Designing a nanobody against the ribonuclease VapC

The target is VapC, a ribonuclease from Aureimonas, and the sequence used may represent just one domain.

Target sequence: MGRSMRPSIYLDTNAIIAFVEQRHAGLELLFAHAERGLVELLTSELTLAEVLVRPLQRAEDWLLQLYEGLLVEDRVVGMKSISLDILRRSAAIRAATGGKTPDSIHVATAIAGECAYLVSSDRRLRVPEGLRKIAADEIDGTLIRSWG

Starting nanobody: QVQLQESGGGLVQAGGSLRLSCAASGSTFSINDVGWYRQAPGKEREFVAGILIGVLKGYADSVKGRFTISRDNAKNTVYLQMNSLKPEDTAVYYCAVILDPKTAPEFRNPSSPDYWGQGTQVTVSS

A model of the two together, with the target as the first chain:
Amino acid sequence: MGRSMRPSIYLDTNAIIAFVEQRHAGLELLFAHAERGLVELLTSELTLAEVLVRPLQRAEDWLLQLYEGLLVEDRVVGMKSISLDILRRSAAIRAATGGKTPDSIHVATAIAGECAYLVSSDRRLRVPEGLRKIAADEIDGTLIRSWG
Amino acid sequence: QVQLQESGGGLVQAGGSLRLSCAASGSTFSINDVGWYRQAPGKEREFVAGILIGVLKGYADSVKGRFTISRDNAKNTVYLQMNSLKPEDTAVYYCAVILDPKTAPEFRNPSSPDYWGQGTQVTVSS
């Protein structure tokens, strides 16, 4: 059993891109907090497929290496498998909210991982009660300290 | 001002291992954007491995799978574990810091670092 006091924070694909490619300040704070063991970072295996597309199209081998290192080799952000349960949950979410399948998989994964927060800049993304969506711009020192 | 001190170099037979250390002093800031570079005689300085934003690790193709970069934030120290060493790894190895990088690709450019260590010699014999 892991420590139950440490919240899990879900990062969607765009949040991970903002961290790696844009050095977003709020996400730098979040990752530093995770390095200290005060939160856990979670995403979906779908995220790997999504972050690699543009670097592959542009032959940006360095960026491919950074994403593989972050998600696969070092597991700085944990990737949760896309189980049949997650797929079924995603379909139910999509049926209720009308979103796209990739978005619904991210939301379903955050729920399955028991995440307290989902970090997304997508204003249209709907999340069920019990999961709180936040934008990376909302992450500051005050919010970070409230988690640990 | 950041001061960087490399250590751990030496003479080793091909196939052997060495661990380089880079200790940072003169600042209370954590080392988040640090790299290892090397320069062989008669060649230009080249990127070896780097840590970006404290957690993103990247390697030159020639060392990928053999070298591992890591850091100990509490000690302000960065390490380069070098395994399966080859004679072509012979060089002076430098650690270097970029104070305010804007993008991930900038790190591979040997002109990008702001502060350099004095270097440590690694010699790999046949």

The site is mostly helical. It includes the target's hydrophobic Phe19, Val20, Trp62, Leu63, Leu66 and Leu70, polar Gln65, several glutamates, and Arg23 in a loop. Numbering runs sequentially along each chain rather than following an antibody scheme. All structures and binding effects here are computed, not measured, and may be mistaken.

Every substitution is in the nanobody. Each design is compared with the working design, the best so far, initially the starting nanobody.

Problem: What happens with leucine in place of Lys57 and asparagine in place of Tyr59, both in CDR2?

Solution: The result is a far poorer predicted binder. Lys57 only grazes the target, while Tyr59 makes a backbone hydrogen bond with the target's Gln65. The variant has no reliable pose, so contacts cannot explain the decline.

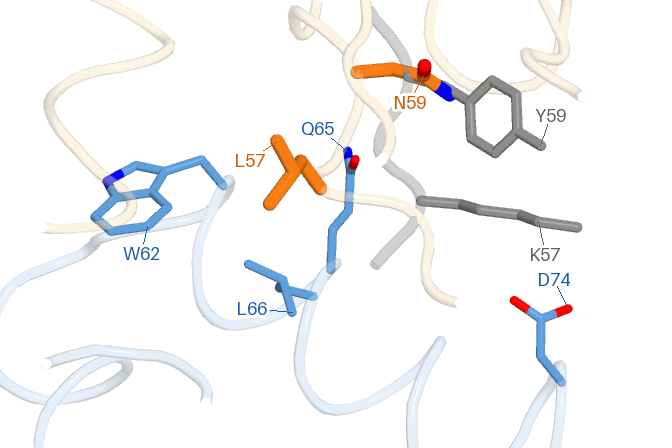
Leucine at 57 and asparagine at 59 near the target's Trp62, Gln65, Leu66 and Asp74, with old side chains gray, new ones orange and target residues blue. Here and below, any dashes link polar atoms that lie close in one sampled model; some don't hold up in repeat predictions, and the text doesn't count them.

Problem: How does CDR2 respond to alanine in place of Val55 and leucine in place of Gly58?

Solution: The pair is predicted to be neutral and is not kept. Position 55 trades the target's Phe19 and Val76 for its Glu35, while Leu58 settles against the target's Trp62, Gln65 and Leu66. The binder's Ile53 leaves the target's Phe19 and Arg23, so gains and losses may cancel.

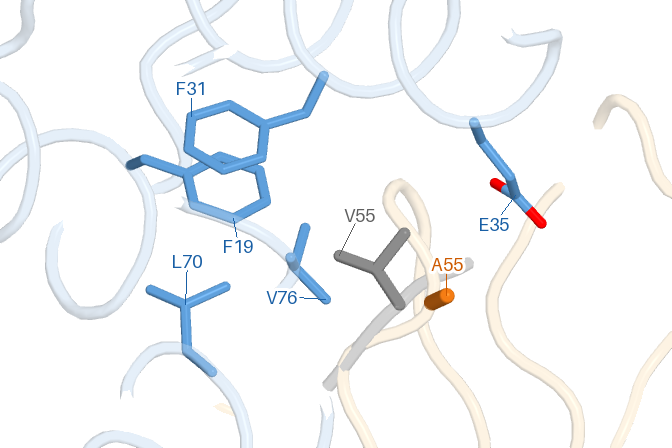
Alanine at 55 with the target's Phe19, Glu35 and Val76.

Problem: What about proline in place of Gly58 and tryptophan in place of Tyr59?

Solution: This is predicted to be strongly deleterious. The pose shifts, neither new residue keeps steady contact, and the binder's Leu56 leaves the target's Phe19 and Val20. Proline restricts the backbone and may distort this stretch.

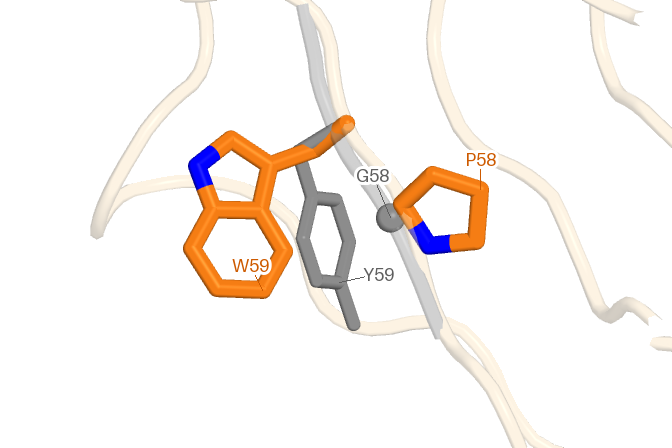
Proline at 58 and tryptophan at 59, with the earlier binder overlaid on this design's pose.

Problem: In CDR3, what follows from proline in place of Ala104 and phenylalanine in place of Pro105?

Solution: This is a better predicted binder and becomes the working design. The old residues only brush the target. Pro104 now rests against the target's Glu21 and Leu66 and makes a backbone hydrogen bond with its Trp62, while Phe105 lies on the target's Trp62 and Leu63. The rings plausibly bury more hydrophobic surface, though their contributions cannot be separated.

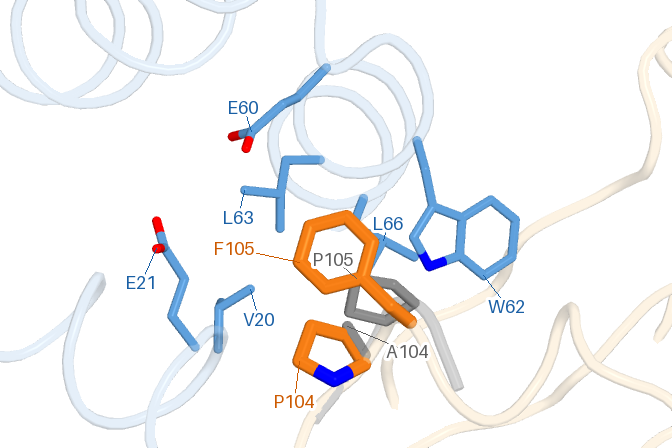
Proline at 104 and phenylalanine at 105 with the target's Glu21, Trp62, Leu63 and Leu66.

Problem: What comes of asparagine in place of Asp33 in CDR1 and aspartate in place of Gly58?

Solution: A strongly deleterious effect is predicted. Uncharged Asn33 loses the salt bridge to the target's Arg23. Asp58 puts a charge near the target's Leu66 while making little contact, and the binder's Tyr59 loses its hydrogen bond. Either substitution could be responsible.

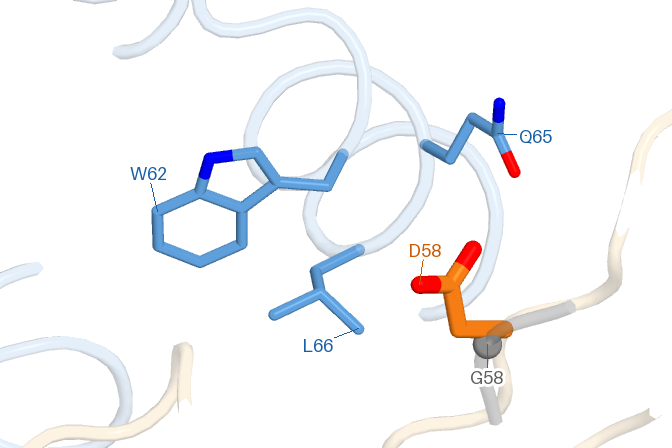
Aspartate at 58 with the target's Trp62, Gln65 and Leu66.

Problem: How does the design fare with phenylalanine in place of Leu52 and alanine in place of Leu56, both in CDR2?

Solution: It is a much poorer predicted binder. Position 52 moves from the target's Trp62 to its Arg23 and Leu66. Leu56 covers the target's Phe19, Val20 and Leu70, whereas Ala56 merely skims its Leu66, probably leaving that hydrophobic patch unfilled.

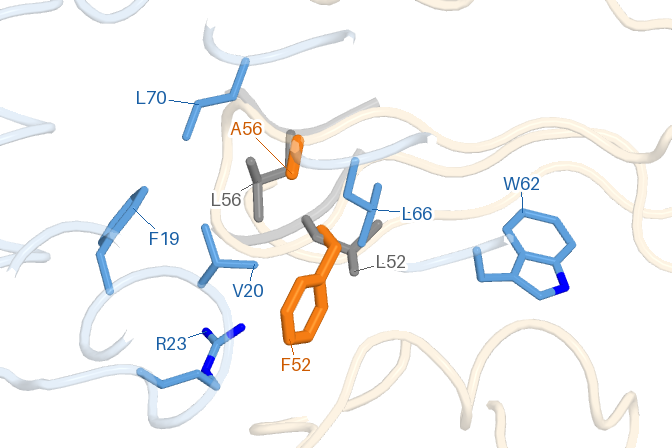
Alanine at 56 and phenylalanine at 52 with the target's Phe19, Val20, Arg23, Trp62 and Leu70.

Problem: And with histidine in place of Leu56 and leucine in place of Gly58?

Solution: The prediction is strongly deleterious. His56 keeps the target's Phe19 and Leu70 but exchanges its Val20 for Leu66. Leu58 makes the same contacts as in the earlier neutral pair, which points tentatively to the polar histidine ring suiting this patch poorly.

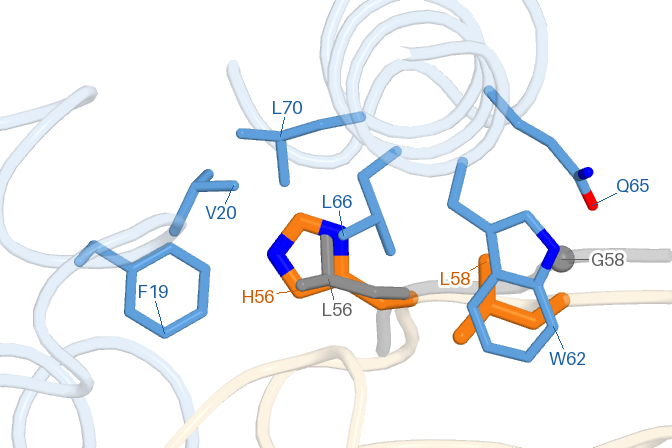
Histidine at 56 and leucine at 58 with the target's Phe19, Val20, Trp62, Leu66 and Leu70.

Problem: What is the effect of leucine in place of Lys57 and isoleucine in place of Gly58?

Solution: The pair gives a poorer predicted binder. Both positions gain contact, Leu57 with the target's Asp74 and Ile58 with its Trp62, Gln65 and Leu66. However, the binder's Leu52 leaves the target's Trp62, and Pro104 leaves the target's Leu66. Added bulk may displace useful neighbours.

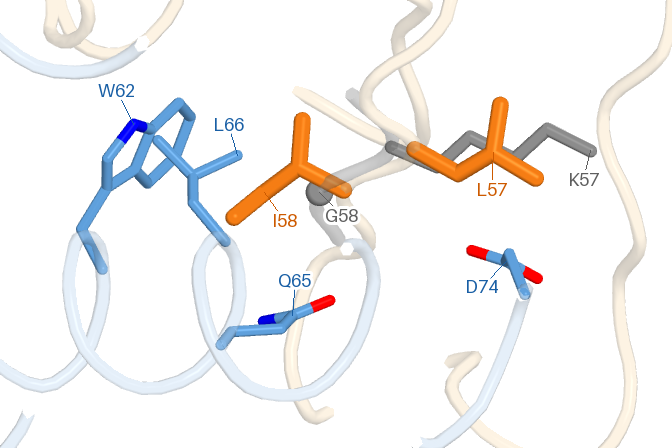
Isoleucine at 58 and leucine at 57 with the target's Trp62, Gln65, Leu66 and Asp74.

Problem: What do valine in place of Leu56 and glycine in place of Pro104 do?

Solution: Together they are predicted to be highly deleterious. The shorter Val56 meets only the target's Leu66. Gly104 keeps the backbone hydrogen bond but loses the packing against the target's Glu21 and Leu66. Both likely leave surface uncovered.

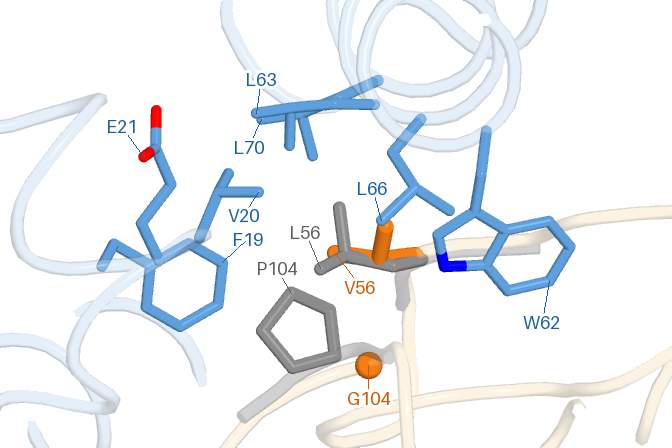
Valine at 56 and glycine at 104 with the target's Phe19, Val20, Glu21, Leu66 and Leu70.

Problem: How does CDR3 take isoleucine in place of both Pro101 and Arg108?

Solution: The predicted effect is neutral, and the working design stands. Ile101 still leans on the target's Arg23, though without the backbone hydrogen bond. Ile108 contacts the target's Trp62 as arginine does, suggesting that a positive charge is dispensable there.

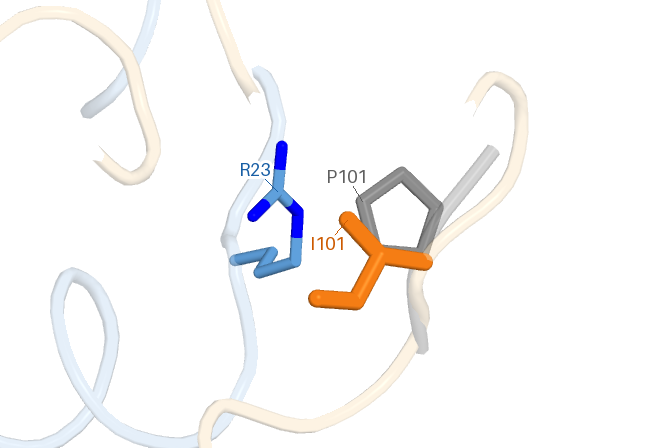
Isoleucine at 101 with the target's Arg23.

Problem: What happens with isoleucine in place of Leu56 and arginine in place of Pro104?

Solution: This is a far poorer predicted binder. No dependable pose emerges, so the new contacts are unknown. Isoleucine branches closer to the backbone than leucine, and arginine is long and charged; either might fit badly.

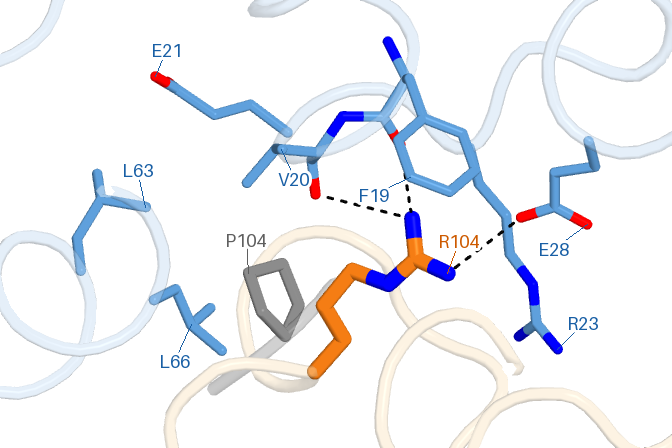
Arginine at 104 with the target's Val20, Glu21, Arg23 and Leu66.

Problem: What follows from glycine in place of Tyr59 and serine in place of Phe105?

Solution: These are predicted to be strongly deleterious. Gly59 retains the backbone hydrogen bond with the target's Gln65, but little Ser105 gives up the target's Leu63 and hardly reaches its Trp62. The binder's Asp61 also nears the target's own Asp61, probably adding repulsion.

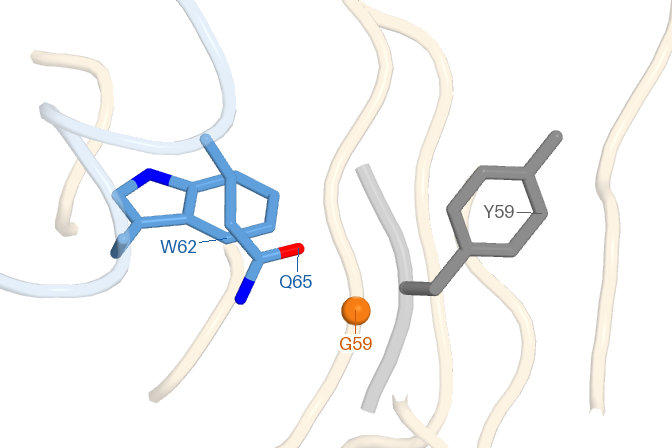
Glycine at 59 with the target's Trp62 and Gln65.

Problem: Suppose glycine in place of Tyr59 comes instead with glutamate in place of Arg108?

Solution: Again the design is a much poorer predicted binder. Glu108 still contacts the target's Trp62, but the binder's Phe105 slips off it, and Gly59 loses the hydrogen bond. The two Asp61 residues approach once more, suggesting that Tyr59 helps keep them apart.

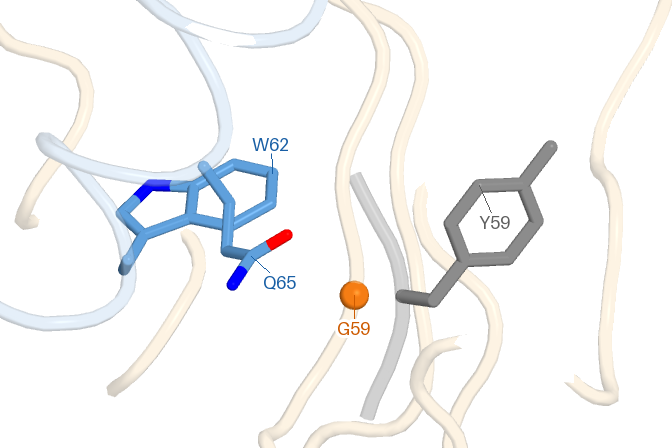
Glycine at 59 beside the target's Trp62 and Gln65.

Problem: What about tyrosine in place of Val55 and glycine in place of Pro104?

Solution: The combination is predicted to be markedly deleterious. Tyr55 abandons the target's Phe19 and Val76 for its Phe31 and a hydrogen bond to its Glu35. Gly104 only grazes the target's Trp62. The new bond apparently cannot offset the lost packing.

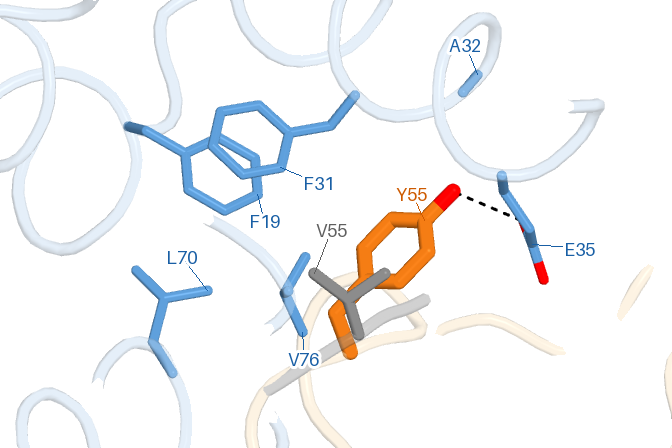
Tyrosine at 55 with the target's Phe19, Phe31, Glu35 and Val76.

Problem: What comes of glutamine in place of Ile53 in CDR2 and leucine in place of Arg108?

Solution: The pair is predicted to be beneficial and is carried into the working design. Like isoleucine, Gln53 lies against the target's Phe19 and Arg23, but its amide also hydrogen bonds to the target's Glu28 and Phe19 backbone. Leu108 offers the target's Trp62 a nonpolar partner, and the binder's Phe105 reaches the target's Glu60. Either substitution, or both, could supply the gain.

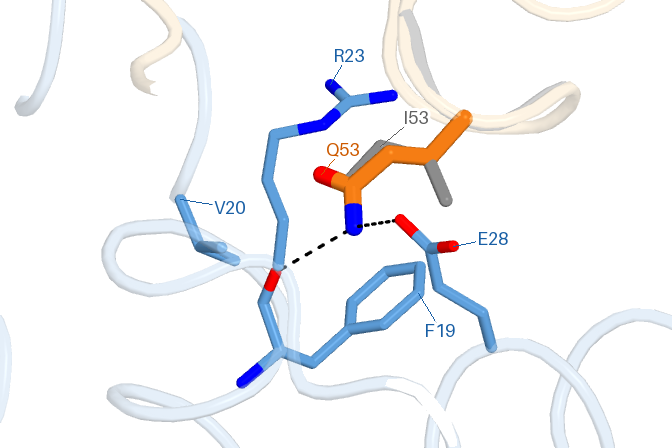
Glutamine at 53 with the target's Phe19, Arg23 and Glu28.

Problem: How does this design respond to histidine in place of Leu56 and asparagine in place of Tyr59?

Solution: It becomes a far poorer predicted binder. His56 keeps leucine's partners and adds the target's Leu66, while Asn59 preserves the backbone hydrogen bond. The binder's Pro101 loses its hydrogen bond to the target's Arg23, but contacts alone hardly explain such a drop. Burying polar histidine may be costly.

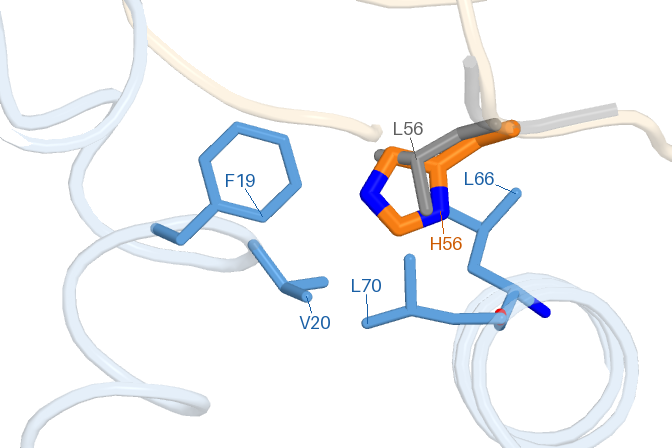
Histidine at 56 with the target's Phe19, Val20, Leu66 and Leu70.

Problem: What is the effect of proline in place of Leu56 and glutamine in place of Gly58?

Solution: It is predicted to be severely deleterious. The model finds no convincing pose, leaving the cause uncertain. Proline lacks leucine's reach and might also bend CDR2.

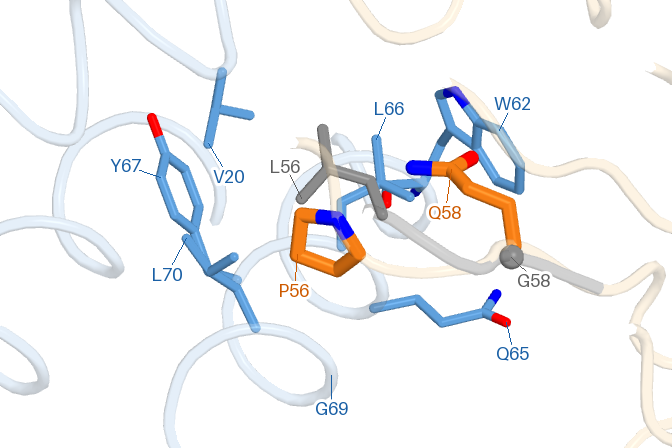
Proline at 56 and glutamine at 58, overlaid on the earlier pose, with the target's Val20, Trp62, Gln65, Leu66 and Leu70.

Problem: What happens with glycine in place of Gln53 and isoleucine in place of Phe107 in CDR3?

Solution: The change is predicted to be neutral and is not adopted. Gly53 loses glutamine's hydrogen bonds and packing, while Ile107 sits on the target's Trp62, which phenylalanine only brushes. Either the effects offset each other or Gln53 matters less than its contacts suggest.

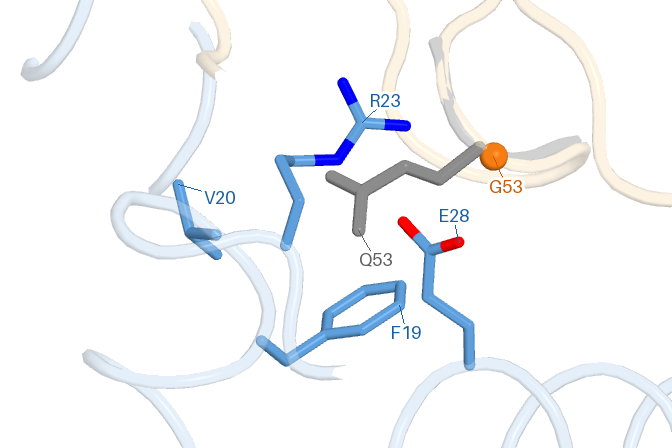
Glycine at 53 with the target's Phe19, Arg23 and Glu28.

The best design overall carries Gln53, Pro104, Phe105 and Leu108. It is a far better predicted binder than the starting nanobody, with a confidently modelled interface.

Final sequence: QVQLQESGGGLVQAGGSLRLSCAASGSTFSINDVGWYRQAPGKEREFVAGILQGVLKGYADSVKGRFTISRDNAKNTVYLQMNSLKPEDTAVYYCAVILDPKTPFEFLNPSSPDYWGQGTQVTVSS

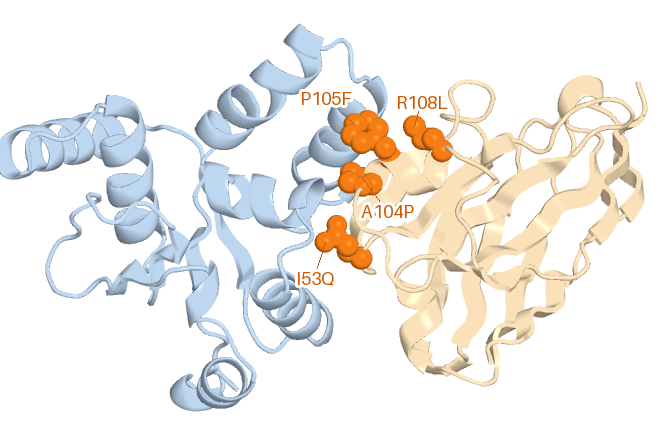
The whole final complex, with the target pale blue, the binder pale orange and side chains that differ from the start as orange spheres.

Because substitutions come in pairs, lessons about single positions are inferences. The predictions favor nonpolar cover for two patches. The binder's Val55 and Leu56 cover the target's Phe19, Val20, Leu70 and Val76. The binder's Phe47, Leu52, Pro104, Phe105 and Leu108 gather around the target's Trp62, Leu63 and Leu66. At the polar edges, the predictions favor the binder's Asp33 opposite the target's Arg23 and, less certainly, Gln53 opposite the target's Glu28. The binder's Arg71 keeps a salt bridge with the target's Glu35, though it is never varied.

The predictions weigh against replacing the binder's Leu56, even with valine or isoleucine, or its Tyr59 or Pro104, since every design that does so falls sharply. They also discourage shrinking Phe105 or bringing like charges together, and bulk at binder position 58 yields no predicted gain.